Researcher: The target is a gene transfer agent (GTA) like protein from Nitrobacter.

Target sequence: MTDHSTSPSSRQLQFAGKVRTFNLNDPRVLAMILGGAKLKQVAKMVTIARLGIGRAPLAGQYGDTPEACHKRFLEQVYSVTDVENVIALGLIGGGMAEDEAFALVDEHVSGKPLSANALIASETIAAFCDRSEKTKQTP

Starting minibinder: SERASRRAGVRFLQRIEGLLEPAIRMSPDARTRAVREIIRLLEQRYDALLNSPDAGSALYRLERRKLRQIIAALRQFLAEQ

Here is the predicted structure of the unmutated complex.
Amino acid sequence: MTDHSTSPSSRQLQFAGKVRTFNLNDPRVLAMILGGAKLKQVAKMVTIARLGIGRAPLAGQYGDTPEACHKRFLEQVYSVTDVENVIALGLIGGGMAEDEAFALVDEHVSGKPLSANALIASETIAAFCDRSEKTKQTP
Amino acid sequence: SERASRRAGVRFLQRIEGLLEPAIRMSPDARTRAVREIIRLLEQRYDALLNSPDAGSALYRLERRKLRQIIAALRQFLAEQ
Repeated sequence: MTDHSTSPSSRQLQFAGKVRTFNLNDPRVLAMILGGAKLKQVAKMVTIARLGIGRAPLAGQYGDTPEACHKRFLEQVYSVTDVENVIALGLIGGGMAEDEAFALVDEHVSGKPLSANALIASETIAAFCDRSEKTKQTP
Repeated sequence: SERASRRAGVRFLQRIEGLLEPAIRMSPDARTRAVREIIRLLEQRYDALLNSPDAGSALYRLERRKLRQIIAALRQFLAEQ
């Protein structure tokens, strides 16, 4: 049983020729008001999903973190995909447009002998992991 | 390639973000119609990934899982209207 006239959120106010009850604390009204906030939460879910898919490129043995990827390079168990993705992401992080970075990888890395490119990828991931270590040591 | 597939998934979800953002501020009726269209697009993407030769890949399995979670959340939103 709901008694809106005695609710803390309820008010009796003169309006349009009569005393009328005003109360926003009603399930139907709250659904109308809060629906935007609910969709905002779903939009956050979509953003998180997009970022997760974008980060999946480092997935592999030991996990999908930069540290796991670095370990694959240190132990020489990295994949061709690891080499391609580390180089592309490194170029993007260095300021290159995404489409340009992937085009260069397609042209110069994919289907080519891996030795020089694996060294580039190894140095790129190591520099990131070493920089993270130095950042933790810096006040 | 896996890189191209990842980029396509990222761009698709960017498109969904771009559709959801204005829907947040729509009237209740317009919002309901927009959300139904967004669900339709998500289901089409899900089916496309499921029917791909690469459907078994780790990337497509991850993307389908995220799509299913988003679809479920939007369906719950509609049920609460």

Modeller: Every structure and binding outcome here is a prediction, with no measurement behind it.

Researcher: For the first trial, what's the predicted binding verdict on V35G in the binder?

Modeller: Indifferent: no real change is predicted. V35, in the binder's second helix, rests against target L39, and glycine gives that up. Binder P28 meanwhile reaches target M32, and binder R31 hydrogen-bonds to the backbone of target A31, which may compensate. The starting sequence remains the working design.

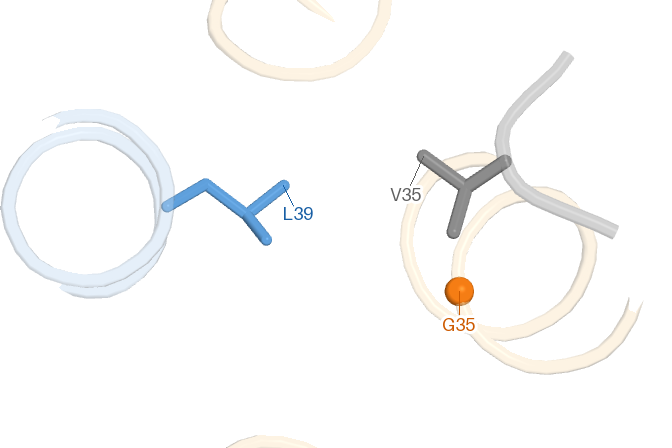
V35G beside target L39, with the old side chain gray, the new one orange and target residues blue. Dashes in these pictures mark polar contacts in a single prediction; the text counts only contacts that most of the models share.

Researcher: True or false: E2R strengthens predicted binding.

Modeller: False; computed binding is essentially unchanged. E2, at the start of the first helix, has no lasting contact with the target. Arginine reaches target F102, but that apparently adds little, and the replacement is dropped.

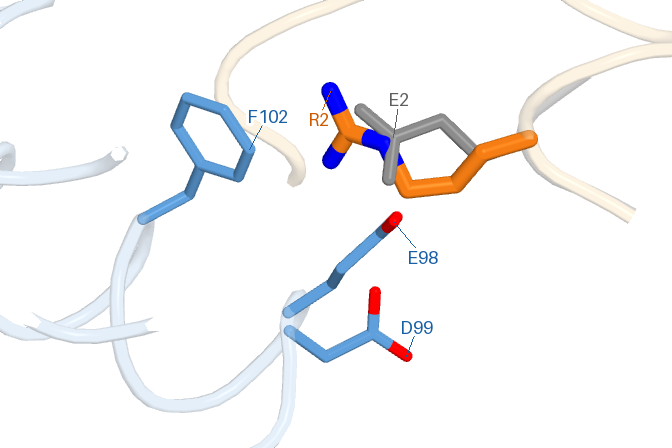
E2R with target E98, D99 and F102, the old binder laid onto the new pose.

Researcher: Briefly: L59I and modelled binding?

Modeller: No real effect is predicted. L59, in the third helix, only grazes target I53, while isoleucine sits against it. The two side chains are alike in size and greasiness, which may be why so little changes. L59 stays.

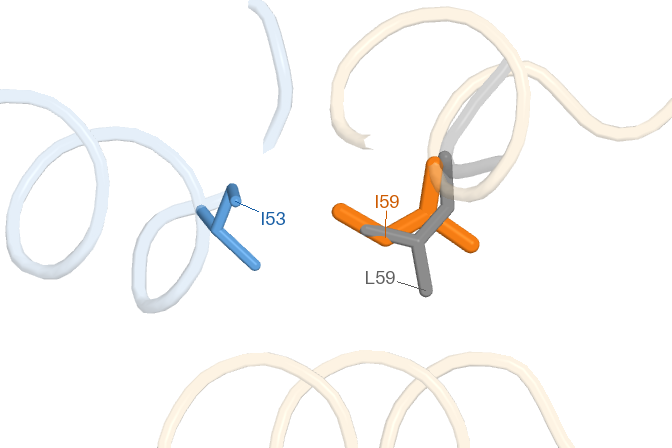
L59I beside target I53, the old binder laid onto the new pose.

Researcher: Say whether L13K raises predicted binding.

Modeller: It doesn't; it lowers predicted binding sharply. L13, in the first helix, lies against target V46, A49 and R50. With lysine, the binder has no reliable placement on the target. The likely trouble is a positive charge pushed onto a nonpolar patch, beside an arginine that repels it. Leucine is kept.

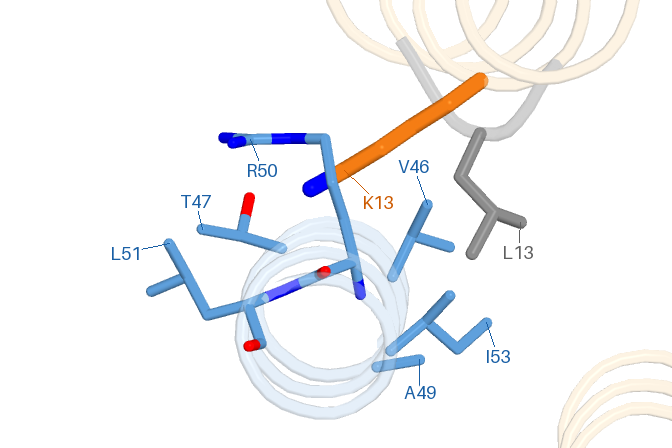
L13K near target V46, A49, R50 and I53, the variant laid onto the earlier pose.

Researcher: Would you expect L20K to loosen the binder's hold?

Modeller: Yes, the modelled hold loosens greatly. L20, two turns further along that helix, covers target V42 and A43, and the lysine variant yields no trustworthy complex. Burying a charge probably costs too much when those neighbours offer nothing to pair with it. L20 stays.

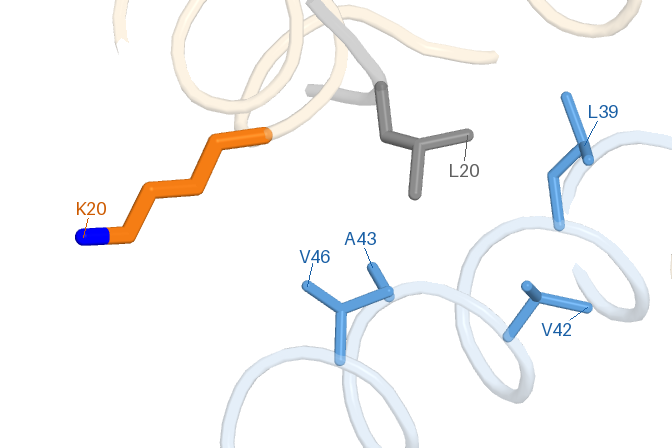
L20K near target L39, V42, A43 and V46, the variant laid onto the earlier pose.

Researcher: What's the predicted binding verdict on R3K?

Modeller: Indifferent: predicted binding is about the same. Neither side chain at this early position in the first helix engages the target steadily, and the positive charge is preserved. The working design is still the starting one.

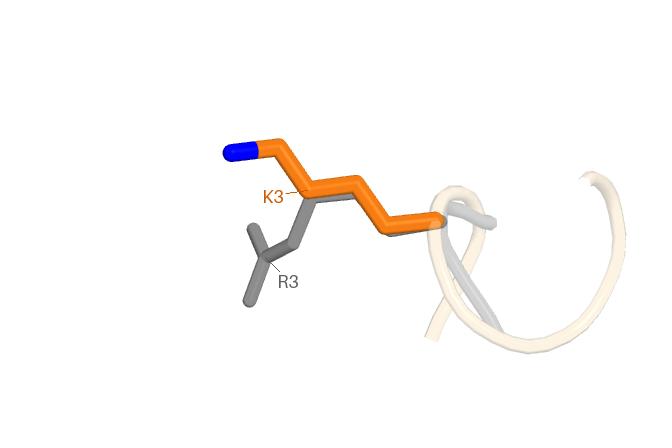
R3K, with the old binder laid onto the new pose and no target residue close enough to draw.

Researcher: True or false: I16Y strengthens predicted binding.

Modeller: False; computed binding gets much weaker. I16 sits between L13 and L20 on the first helix and touches target V46. With tyrosine, no dependable binding arrangement emerges. Its long ring and hydroxyl may not fit a space suited to a compact nonpolar side chain, so isoleucine stays.

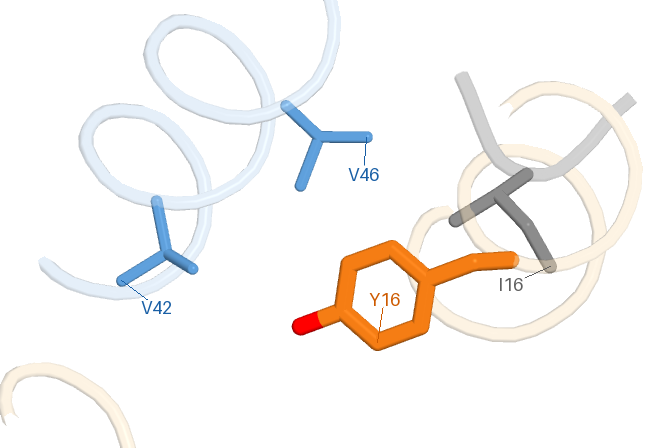
I16Y with target V42 and V46.

Researcher: Briefly: R61F and modelled binding?

Modeller: It improves predicted binding. R61, in the third helix, has no persistent partner on the target. Phenylalanine settles against target L89, I92 and F102, a hydrophobic patch the starting design leaves unused, and covering it with a nonpolar ring plausibly explains the gain. Binder Y46 also gains a hydrogen bond to target D99, and binder L13 reaches target I53 as binder L62 leaves it. R61F enters the working design.

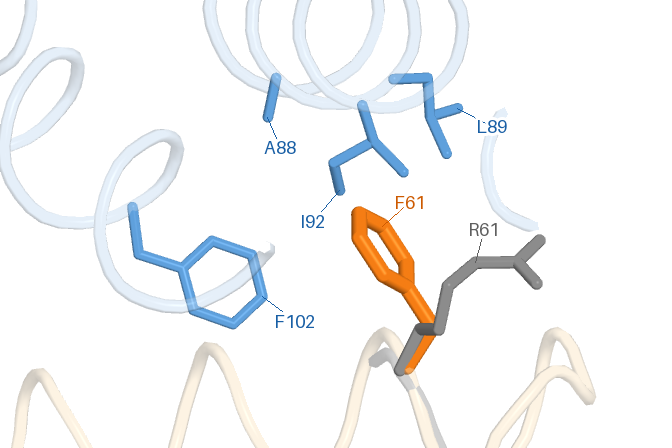
R61F with target A88, L89, I92 and F102, the old binder laid onto the new pose.

Researcher: Say whether R64M raises predicted binding.

Modeller: It does, in the prediction. R64, one turn beyond F61, forms a salt bridge with target E98. Methionine trades that for contact with target F102. Binder F61 also extends to target P57 and N85, and binder L50 meets target D99. Enlarging the nonpolar cluster seems worth more than the ion pair. The working design now carries R61F and R64M.

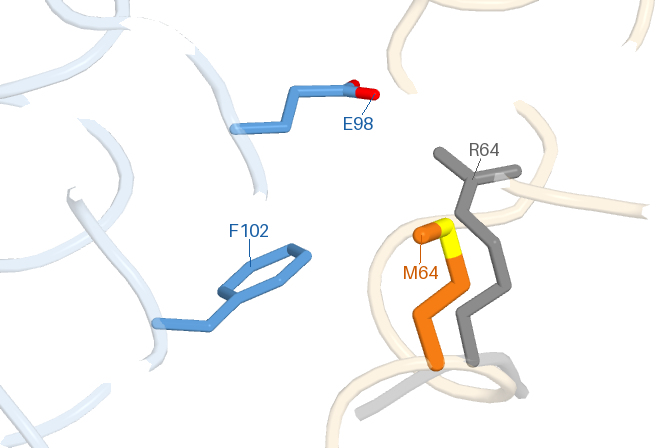
R64M with target E98 and F102.

Researcher: Would you expect L13F, R31M and F61R together to loosen the hold?

Modeller: Yes, the predicted hold is far looser. F13 keeps leucine's partners, target V46, A49, R50 and I53. M31, in the second helix, still touches target G35 and L39 but cannot make arginine's hydrogen bond to the A31 backbone. R61 abandons the whole patch around target F102, and binder Y46 and L50 lose target D99. The reversal at 61 is the natural suspect given R61F's earlier gain, but this trial doesn't separate the replacements. None is kept.

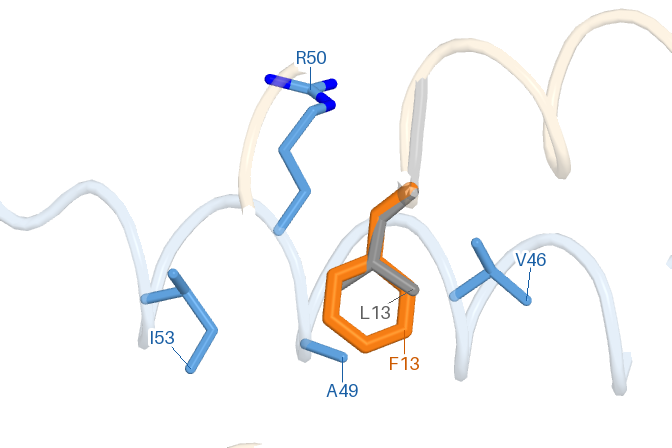
L13F with target V46, A49, R50 and I53, the old binder laid onto the new pose.

Researcher: What's the predicted binding verdict on L50S?

Modeller: Unfavorable: much weaker predicted binding. L50, in the second helix, leans on target D99, which the small serine no longer holds. Binder R68 also loses target A103. These modest losses don't fully explain so large a drop; leucine may also brace the binder's own helices. It stays.

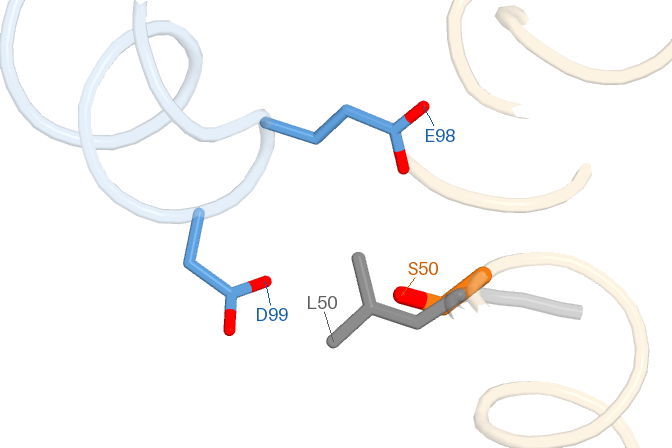
L50S with target E98 and D99.

Researcher: True or false: combining L20N, F61I and R68S strengthens predicted binding.

Modeller: False; modelled binding is far weaker, with no credible placement of the binder. In the working design, L20 touches target L39, A43 and V46, and F61 fills the patch beside target F102. R68, in the third helix, forms salt bridges with target D99 and D106. The variant makes one nonpolar contact residue polar, shrinks another and removes a charge, so the blame can't be apportioned. All are discarded.

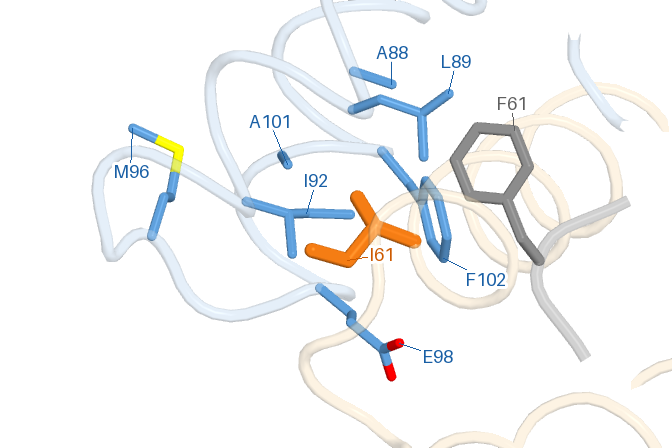
F61I near target A88, L89, I92 and F102, the variant laid onto the earlier pose.

Researcher: Briefly: Y46N and modelled binding?

Modeller: It badly impairs predicted binding. Binder Y46, in the second helix, hydrogen-bonds to target D99. Asparagine can donate hydrogen bonds too, but is presumably too short to reach. Binder F61, L62 and M64 also lose target P57, I53 and F102 respectively, suggesting that the tyrosine helps position the third helix. Y46 stays.

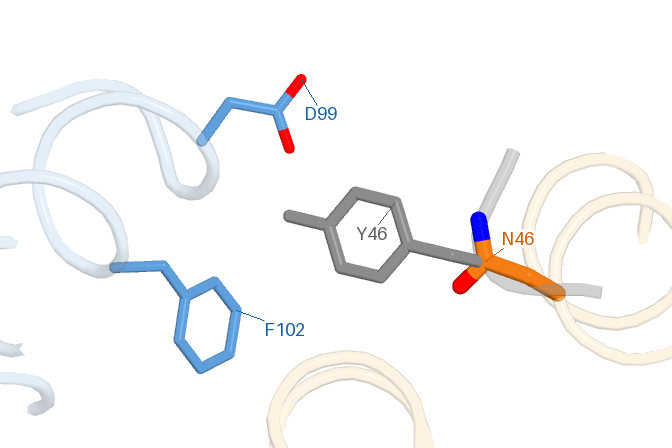
Y46N with target D99 and F102.

Researcher: Say whether I70N raises predicted binding.

Modeller: It doesn't; predicted binding falls steeply. I70, in the third helix, presses on target V46, as binder L13, I16 and L20 do. The asparagine variant finds no convincing way to dock, probably because its amide would be buried in this greasy cluster without hydrogen-bond partners. Isoleucine is retained.

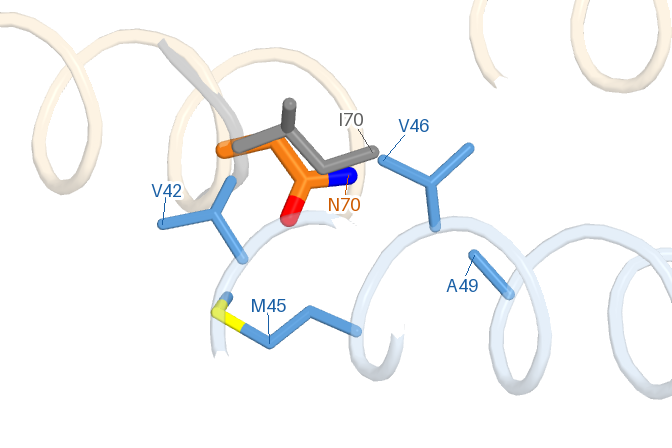
I70N near target V42, M45, V46 and A49, the variant laid onto the earlier pose.

Researcher: Would you expect L62T, R65V and Q69F together to loosen the hold?

Modeller: Yes, the computed hold loosens greatly, and the binder's position becomes uncertain. All lie in the third helix. L62 touches target I53 and P57, while Q69 merely brushes target M45 and E84. R65 forms salt bridges with target E84 and D106, hydrogen-bonds to N85 and lies against F102. Valine can't supply those polar links, and both it and threonine suit helices less well, but no single cause is isolated. The working design is unchanged.

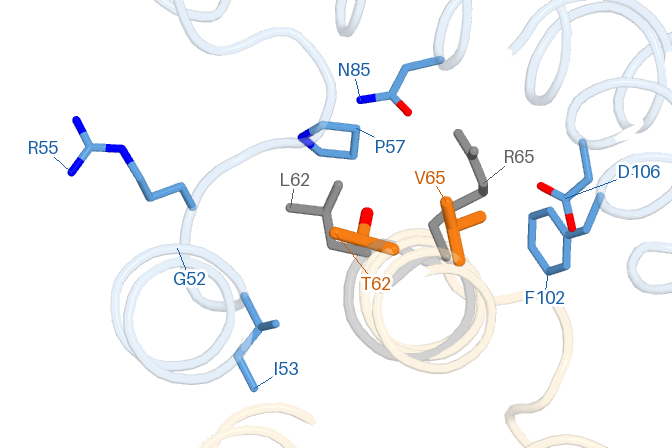
R65V and L62T near target I53, P57, N85, F102 and D106, the variant laid onto the earlier pose.

Researcher: What's the predicted binding verdict on L13Y?

Modeller: Indifferent: no real change in predicted binding. Tyrosine meets the same target residues as leucine, V46, A49, R50 and I53, with small gains and losses elsewhere. Phenylalanine kept those contacts too, so this site appears to have room for an uncharged ring, although it rejects lysine. L13 stays.

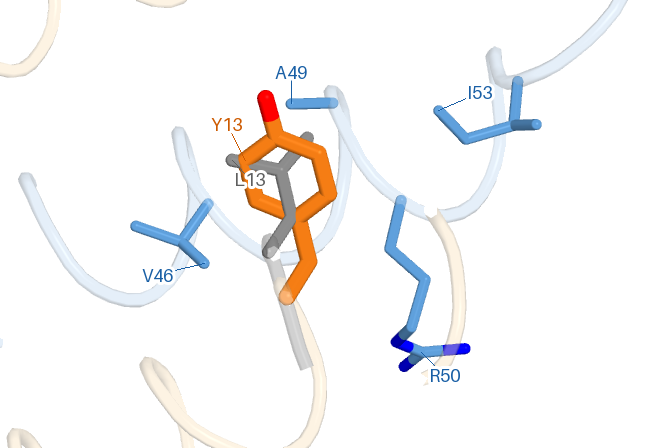
L13Y with target V46, A49, R50 and I53.

Researcher: True or false: combining Q14E, K66Y and Q69K strengthens predicted binding.

Modeller: True, modelled binding improves. E14, in the first helix, touches target R50 as glutamine does; its charge may suit that neighbour, but no salt bridge appears. In the third helix, Y66 keeps lysine's contact with target A49 and spreads onto G52 and I53, where a flat ring can cover nonpolar surface. K69 turns a glancing contact into a salt bridge with target E84 and a hydrogen bond to S110, in a target loop. No replacement can take sole credit, and all join the working design.

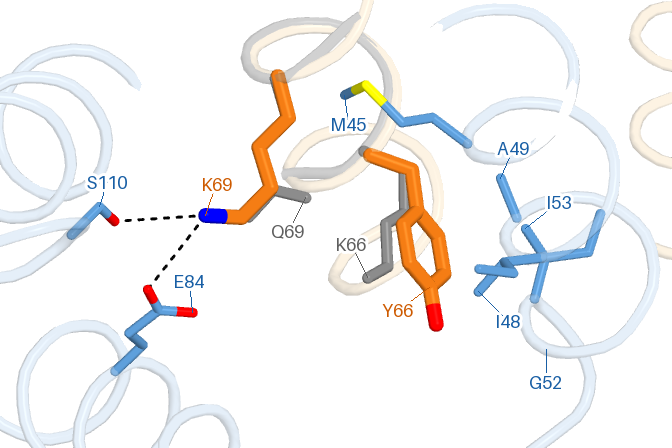
K66Y and Q69K with target A49, G52, I53, E84 and S110.

Researcher: Which design is best overall?

Modeller: The one carrying Q14E, R61F, R64M, K66Y and Q69K. It is predicted to bind far better than the start, with a confidently modelled interface.

Final sequence: SERASRRAGVRFLERIEGLLEPAIRMSPDARTRAVREIIRLLEQRYDALLNSPDAGSALYFLEMRYLRKIIAALRQFLAEQ

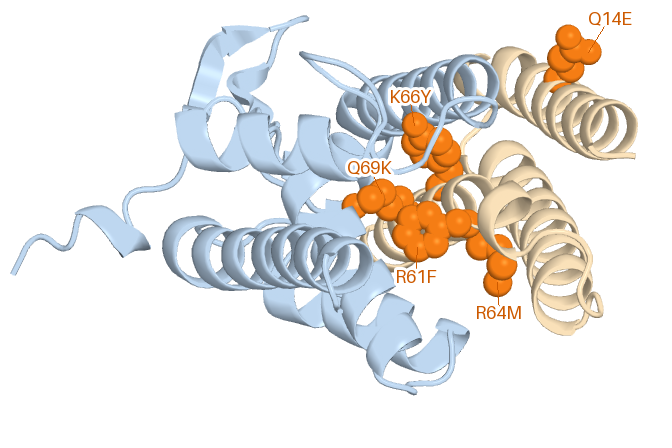
The final complex, target pale blue and binder pale orange, with side chains that differ from the start as orange spheres.

Researcher: What does this target want from a binder?

Modeller: The predictions favor covering two nonpolar areas. The first, along the target helix bearing V42, V46 and A49, takes aliphatic side chains at binder positions 13, 16, 20 and 70, though 13 also accepts tyrosine. The second, around target L89, I92 and F102, favors phenylalanine at binder 61 and methionine at 64, with binder Y46 and L50 supporting it at target D99.

Around these areas, the best model pairs opposite charges: binder R65, R68 and K69 meet the target's acidic E84, D99 and D106, while binder E17 and E80 meet target R50 and K38. Binder Y66 adds cover over target I53. These features are not tested singly, so their individual worth is less certain.

The predictions argue against lysine at binder 13 or 20, tyrosine at 16, asparagine at 70, and small polar side chains at 46 or 50. The replacements tried at 2, 3, 35 and 59 make little difference.